# Minibinder mutations against F420-non-reducing hydrogenase subunit D

The target is F420-non-reducing hydrogenase iron-sulfur subunit D from Archaeoglobus profundus.

Target sequence: MSEEWEPNIVCIACNWCTYQAADMAGSLRYSYPPTVKVVRVPCSGRVEPEFIVEALTNGADGVIVGGCHLGDCHYKEGNYKALRRFKLLHKLLTELGIEPERVRLEWISGSEGLKFAEVMTEFDATIRKLGPFKFER

Starting minibinder: MRVIVFIDREIRRMAVLLEDDDPDDDSLSLYSGPLGTLVIRDEDGDLRFIVRVDGNDVWVTDANGNVYHATVDPELPLALARINIKPQ

The predicted pose of the binder on its target:
Amino acid sequence: MSEEWEPNIVCIACNWCTYQAADMAGSLRYSYPPTVKVVRVPCSGRVEPEFIVEALTNGADGVIVGGCHLGDCHYKEGNYKALRRFKLLHKLLTELGIEPERVRLEWISGSEGLKFAEVMTEFDATIRKLGPFKFER
Amino acid sequence: MRVIVFIDREIRRMAVLLEDDDPDDDSLSLYSGPLGTLVIRDEDGDLRFIVRVDGNDVWVTDANGNVYHATVDPELPLALARINIKPQ
Repeated sequence: MSEEWEPNIVCIACNWCTYQAADMAGSLRYSYPPTVKVVRVPCSGRVEPEFIVEALTNGADGVIVGGCHLGDCHYKEGNYKALRRFKLLHKLLTELGIEPERVRLEWISGSEGLKFAEVMTEFDATIRKLGPFKFER
Repeated sequence: MRVIVFIDREIRRMAVLLEDDDPDDDSLSLYSGPLGTLVIRDEDGDLRFIVRVDGNDVWVTDANGNVYHATVDPELPLALARINIKPQ
């Protein structure tokens, strides 16, 4: 019988939108998986690709970045920057033999607590299907 | 400029991210190849960097011949090194 495994999911949430959506989900009792650990950042554009790779190497099975909808970013261009960086990140993951589905970018505004819960539930299911991140590839 | 070297010992590949230090320029460049030595050239074919991974040591040589060094954690099957290259 194998050891019980639960996904370790890191949600890197923009302070101005997705982090507030996570708070709203809690306040409105929209359930999302306890496997999701929310970490606040000032802006999704500040999420460096190497941080995501480093998270996976240090125990995360999946990483999801939550930013403001395009055009709504508090820092004006942070979400466009995040989008550009994510295109390169998926190339990096492929070059390193990492399933690209382990890393996801979503646009979730502060008023979208339900969307937050639904996206996290969907992502948890995706990571469960992939299984634990393993370096043996 | 920041040079980030990813070392995948399991599949024996390396990847190099180049990030410009200019706060108004958010471009990243990605290069990859077999683990060992990666030669990075600009669009004109001129040498830009040579990145060499030798065991736990990472060496970066720029076009002017300056040499930079970092070490990586030998216990990590996927390791990274961060090298800051002075503007000039």

All structures and binding changes here come from computation, not from measurement.

## Binder strands facing the target helices

Round 1 combines I4Y, E10Y and A15L, which together are predicted to be strongly unfavorable for binding. In the starting design, binder I4 on strand 1 lies against target E50, loop residue E10 against target F135 and E136, and A15 on strand 2 just reaches target L92 and L96. The variant cannot be placed reliably on the target. Crowding by larger side chains is plausible, but no single mutation can be blamed. The start remains the reference, the best design so far.

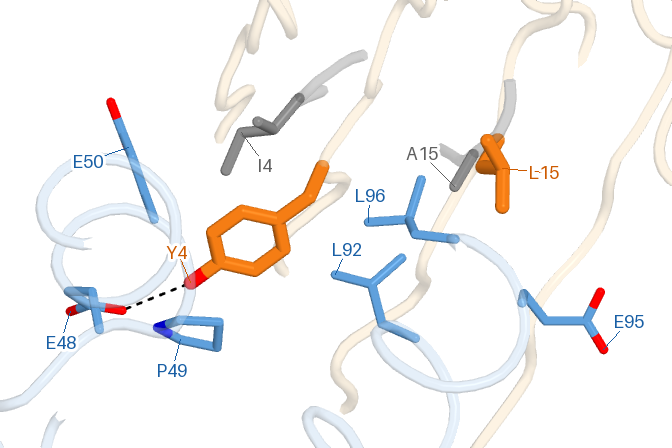
I4Y and A15L near target E50, L92 and L96, with old side chains in gray, new ones in orange and target residues in blue. Here and below, any dashes link polar atoms that lie close in one sampled model; the text counts only contacts that most of the models share.

Round 2 makes D8N, L78I and K86P, and the variant is modelled as a far better binder than the reference. Binder position 8 trades a salt bridge with target R137 for a hydrogen bond to the backbone of target L96. On strand 8, I78 keeps target T57 and shifts from target L96 to I98 and F135. Loop position 86 makes no lasting contact either way. A neutral amide and a branched side chain may suit this largely nonpolar corner, though their effects are not separated. All three mutations carry forward.

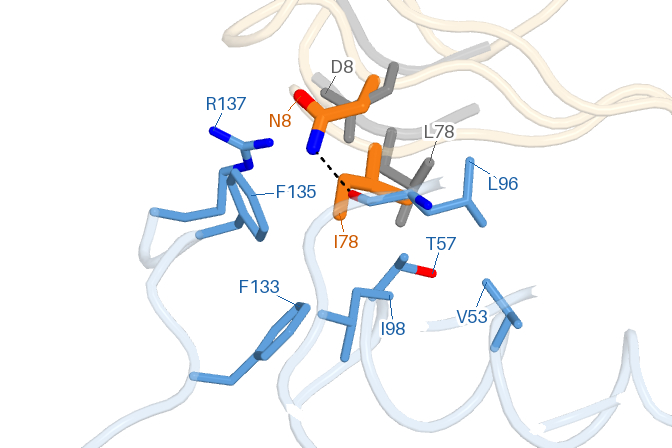
L78I and D8N with target T57, L96, I98, F135 and R137.

Round 3 tries A15I, L28N and R82N, and the predicted affinity is lower than that of the reference. Binder I15 now fills space against target L92, E95 and L96. However, N28 gives up most of the leucine's packing against target P49, R85 and L88, and N82 loses the salt bridge to target E54. Those losses may outweigh the gain, and the set is dropped.

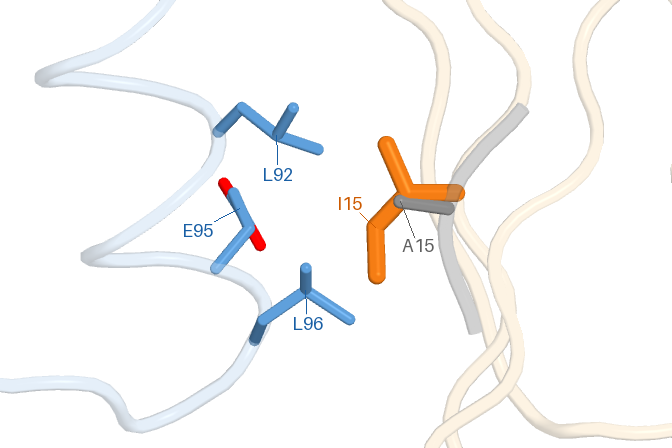
A15I beside target L92, E95 and L96.

## Helix ends and the target's C-terminal loop

In round 4, variant R13N behaves in the model as a binder equivalent to the reference. The salt bridge from binder strand 2 to target E95 becomes hydrogen bonds to that glutamate and its backbone. A neutral polar partner apparently serves about as well as a charged one. The reference keeps R13.

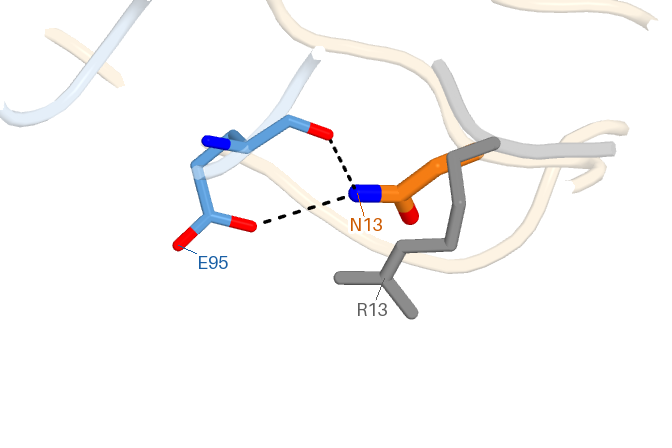
R13N next to target E95.

Round 5 tests E10R, which is computed to be neutral for binding. In the reference, binder E10 forms a salt bridge with target K134. The arginine instead rests against target F135 and E136 and hydrogen bonds to the F135 backbone. This loop position seems able to find partners with either charge, and E10 stays.

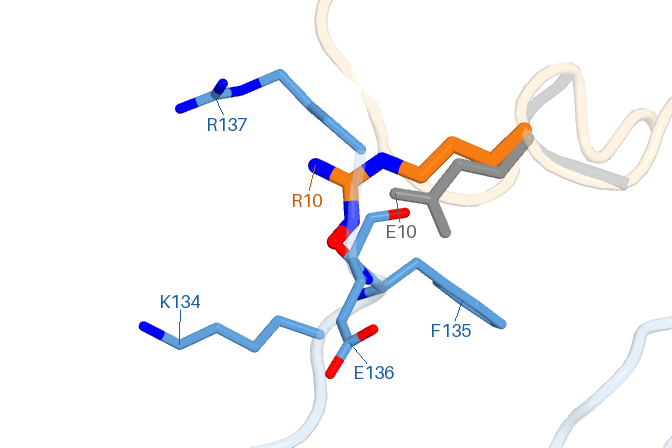
E10R alongside target K134, F135, E136 and R137.

Round 6 introduces L76R, giving a slightly better predicted binder than the reference. The leucine in this binder loop only grazes target T57. The arginine lies along target T57 and N58, hydrogen bonding to N58 and to the backbone of T57. A long side chain tipped with hydrogen bond donors probably suits this polar helix end. L76R joins the reference.

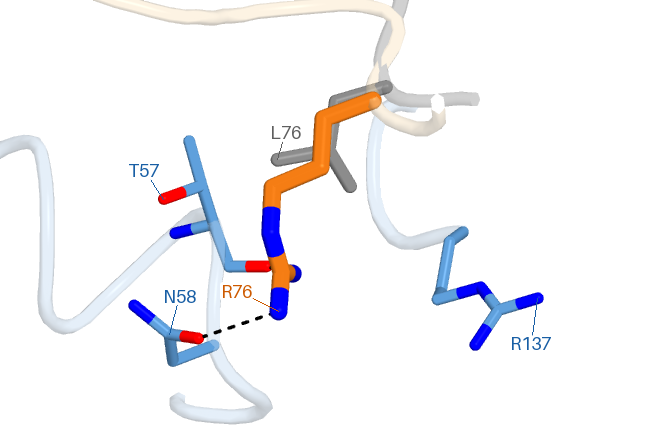
L76R with target T57, N58 and R137.

Round 7 brings I4N, S32A and P77V, and the computed affinity is about the same as the reference's. Binder V77 retains the proline's contact with target F135 and adds packing and a backbone hydrogen bond with target R137. Meanwhile, N4 nearly loses touch with target E50, and A32 stays against target E95 without the serine's hydrogen bond. Gains and losses may cancel, and the reference is unchanged.

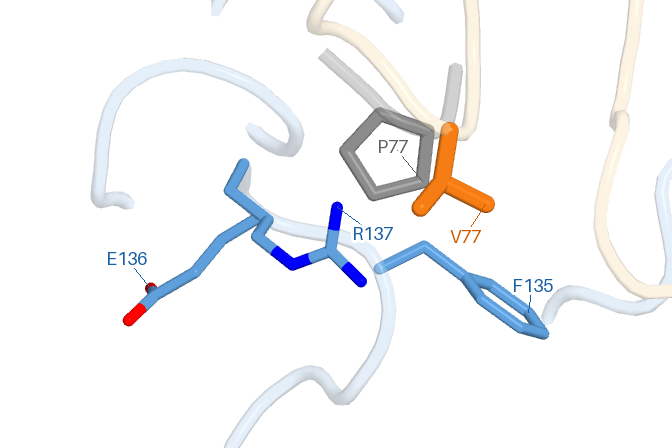
P77V near target F135, E136 and R137.

## The target's glutamates and their neighbors

In round 8, variant F6E is expected to be a severely compromised binder. Binder F6, on strand 1, sits among target E50, V53, L92 and L96, and with glutamate there no dependable complex emerges. The likely problem is a negative charge pushed into a hydrophobic patch, right beside another carboxylate. F6 stays.

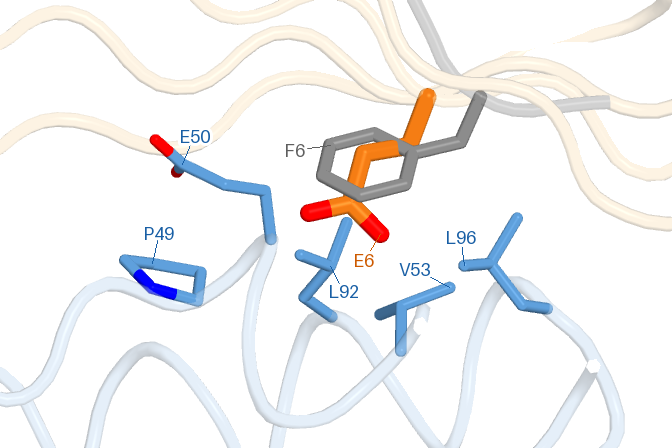
F6E among target E50, V53, L92 and L96.

Round 9 groups E10R, L28M and L80I, a set predicted to be unfavorable for binding. Binder R10 keeps target F135 but now lies against the like-charged target R137. M28 exchanges target L88 for P49, and I80 exchanges target E50 for V53. Repulsion could contribute, but E10R alone is neutral on an earlier reference, so the cause remains open. The variant is set aside.

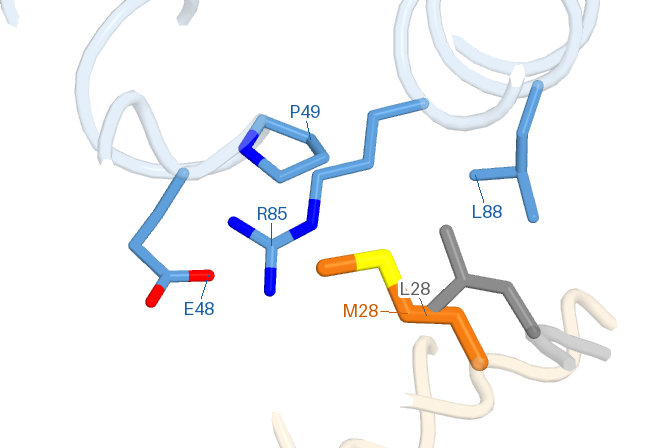
L28M with target E48, P49, R85 and L88.

Round 10 makes I4M alone, and the modelled affinity falls below that of the reference. Both side chains rest on target E50, so the direct contacts do not explain the drop. Elsewhere, binder R82 loses its salt bridge to target E54 while other salt bridges form. The β-branched isoleucine may support strand 1 better, though asparagine passes here within round 7's combination. I4 is retained.

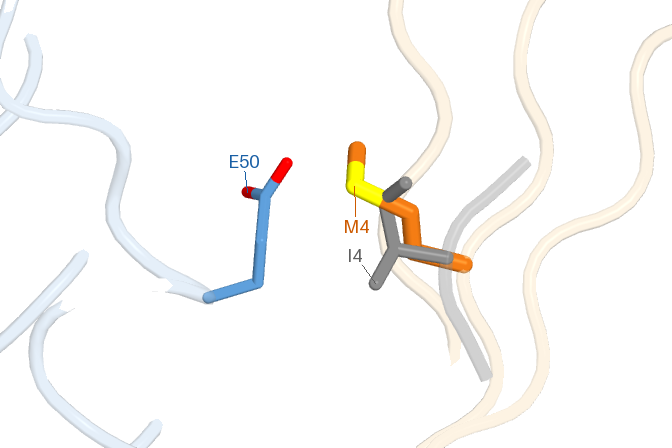
I4M against target E50.

In round 11, variant L80R is computed to behave as a weakened binder. Binder L80, on strand 8, lies across target E50 and E54, and the arginine forms salt bridges with both. That looks attractive, but binder R76 loses its hydrogen bond to the target T57 backbone, and the new ion pairs may not repay the cost of shedding water. The reference keeps L80.

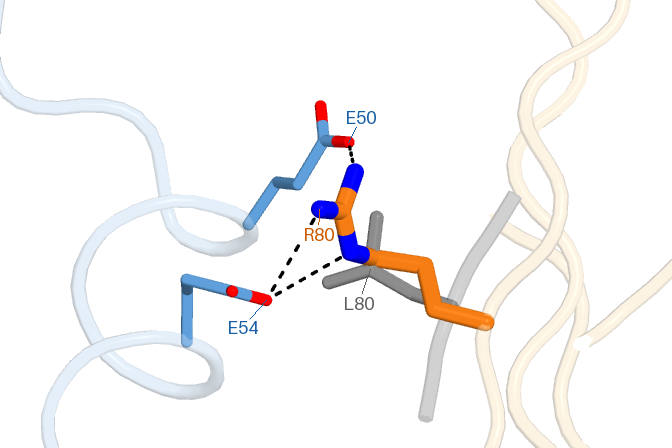
L80R with target E50 and E54.

Round 12 combines R13H, E75Q and R82L, which the prediction finds unfavorable for binding. Binder H13 replaces the salt bridge to target E95 with a hydrogen bond and packing, and Q75 turns a marginal contact with target R137 into a hydrogen bond. L82 cannot pair with target E54. Since position 13 tolerates losing its charge in round 4, suspicion falls on R82L, although it is never tested alone. None of these is kept.

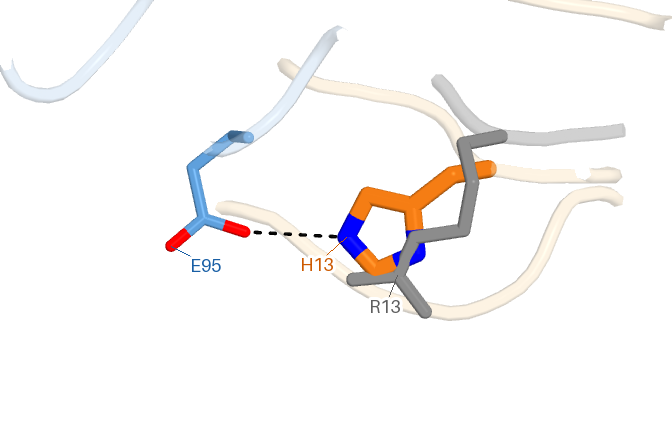
R13H facing target E95.

## The hydrophobic surface across the helices

Round 13 puts together L28M, S32A and P77V, and the variant is predicted to bind slightly better than the reference. On binder strand 3, M28 keeps target R85 while moving from target L88 to P49, and A32 touches target E95 without the former hydrogen bond. V77 extends its loop's packing from target F135 to R137, and binder E19 gains a salt bridge to target R85. All three mutations enter the reference. Each also appears in round 7 or 9, so the accompanying mutations there may mask a small benefit.

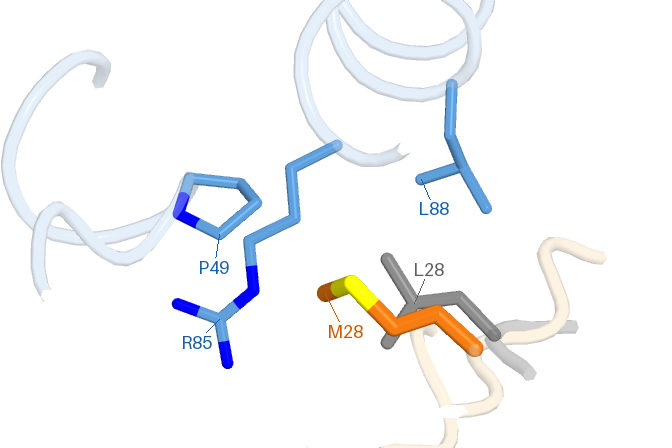
L28M beside target P49, R85 and L88.

Round 14 tries R2E, I78L and L80S, leaving the expected affinity about level with the reference. Binder E2 loses the arginine's salt bridges to target E48 and E50, but also its unfavorable closeness to target R85. S80 gives up most of the packing against target E50 and E54. L78 keeps target I98 and swaps target T57 and F135 for V53, L96 and F133, which may compensate. The reference stands.

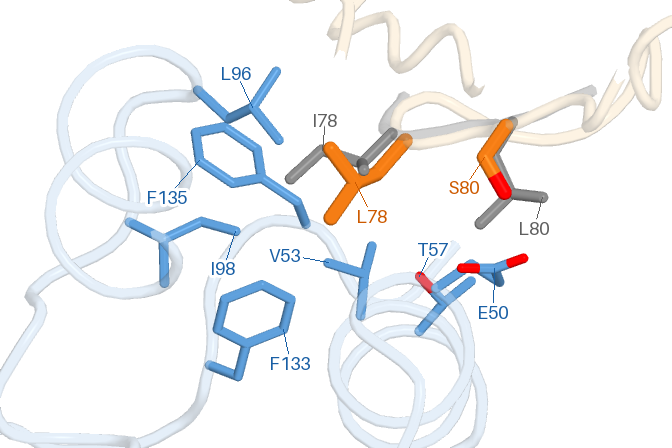
I78L and L80S with target E50, V53, L96, I98 and F133.

In round 15, variant F6A is modelled as a binder on a par with the reference. Of the ring's contacts with target E50, V53, L92 and L96, alanine keeps only L96. Shifts elsewhere, such as binder I11 reaching target F135, may offset this. Read with round 8, this suggests that avoiding negative charge at position 6 matters more than filling the space. F6 remains.

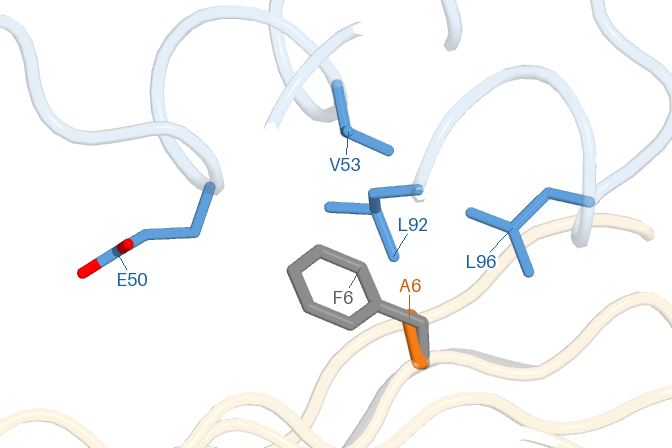
F6A amid target E50, V53, L92 and L96.

Round 16 joins F6A with E19D and L30I, and the set is predicted to be slightly unfavorable for binding. Binder A6 again touches only target L96. D19 keeps the salt bridge to target R85 and sits clear of target E50, while I30 holds target K91 and L92 but loses L88. Binder L17 also loses target P49 and L88. Thinner packing overall may explain the small decline, and the set is not adopted.

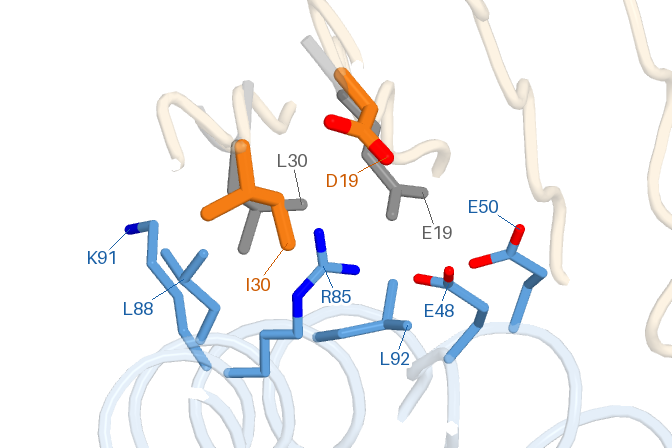
L30I and E19D with target E48, E50, R85, L88, K91 and L92.

## The whole interface

The best design comes from round 13. It carries D8N, L28M, S32A, L76R, P77V, L78I and K86P, and is predicted to bind far better than the start, with a confidently modelled interface.

Final sequence: MRVIVFINREIRRMAVLLEDDDPDDDSMSLYAGPLGTLVIRDEDGDLRFIVRVDGNDVWVTDANGNVYHATVDPERVIALARINIPPQ

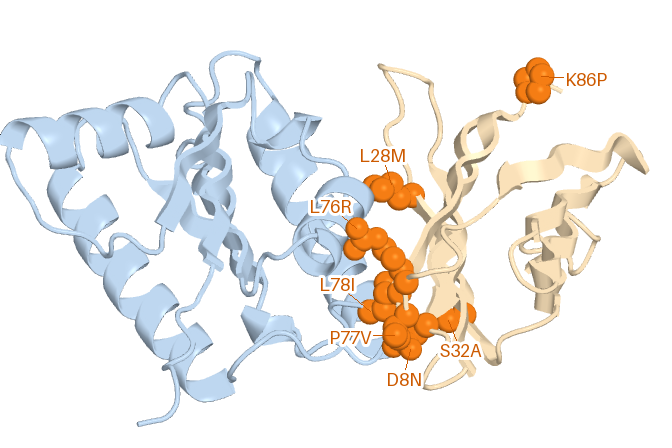
The final complex, with the target in pale blue, the binder in pale orange and side chains that differ from the start as orange spheres.

The predictions favor a largely nonpolar binder sheet, with F6, L17, M28, L30 and I78 covering target P49, V53, L88, L92, L96, I98 and F135. The largest gain comes with N8, I78 and P86 as a group, where N8 bonds to the target backbone. At the rim, the models favor a long hydrogen bond donor at binder position 76 for target T57 and N58, and accommodate valine at 77. Binder R82 opposite target E54 seems worth keeping, although that salt bridge disappears in some neutral variants. Binder position 10 accepts either charge, 13 a neutral amide, and 6 an alanine.

The predictions argue against glutamate at binder position 6, methionine in place of I4, arginine in place of L80, and enlarging positions 4, 10 and 15 together. Even beside the target's glutamates, extra salt bridges do not guarantee better predicted binding.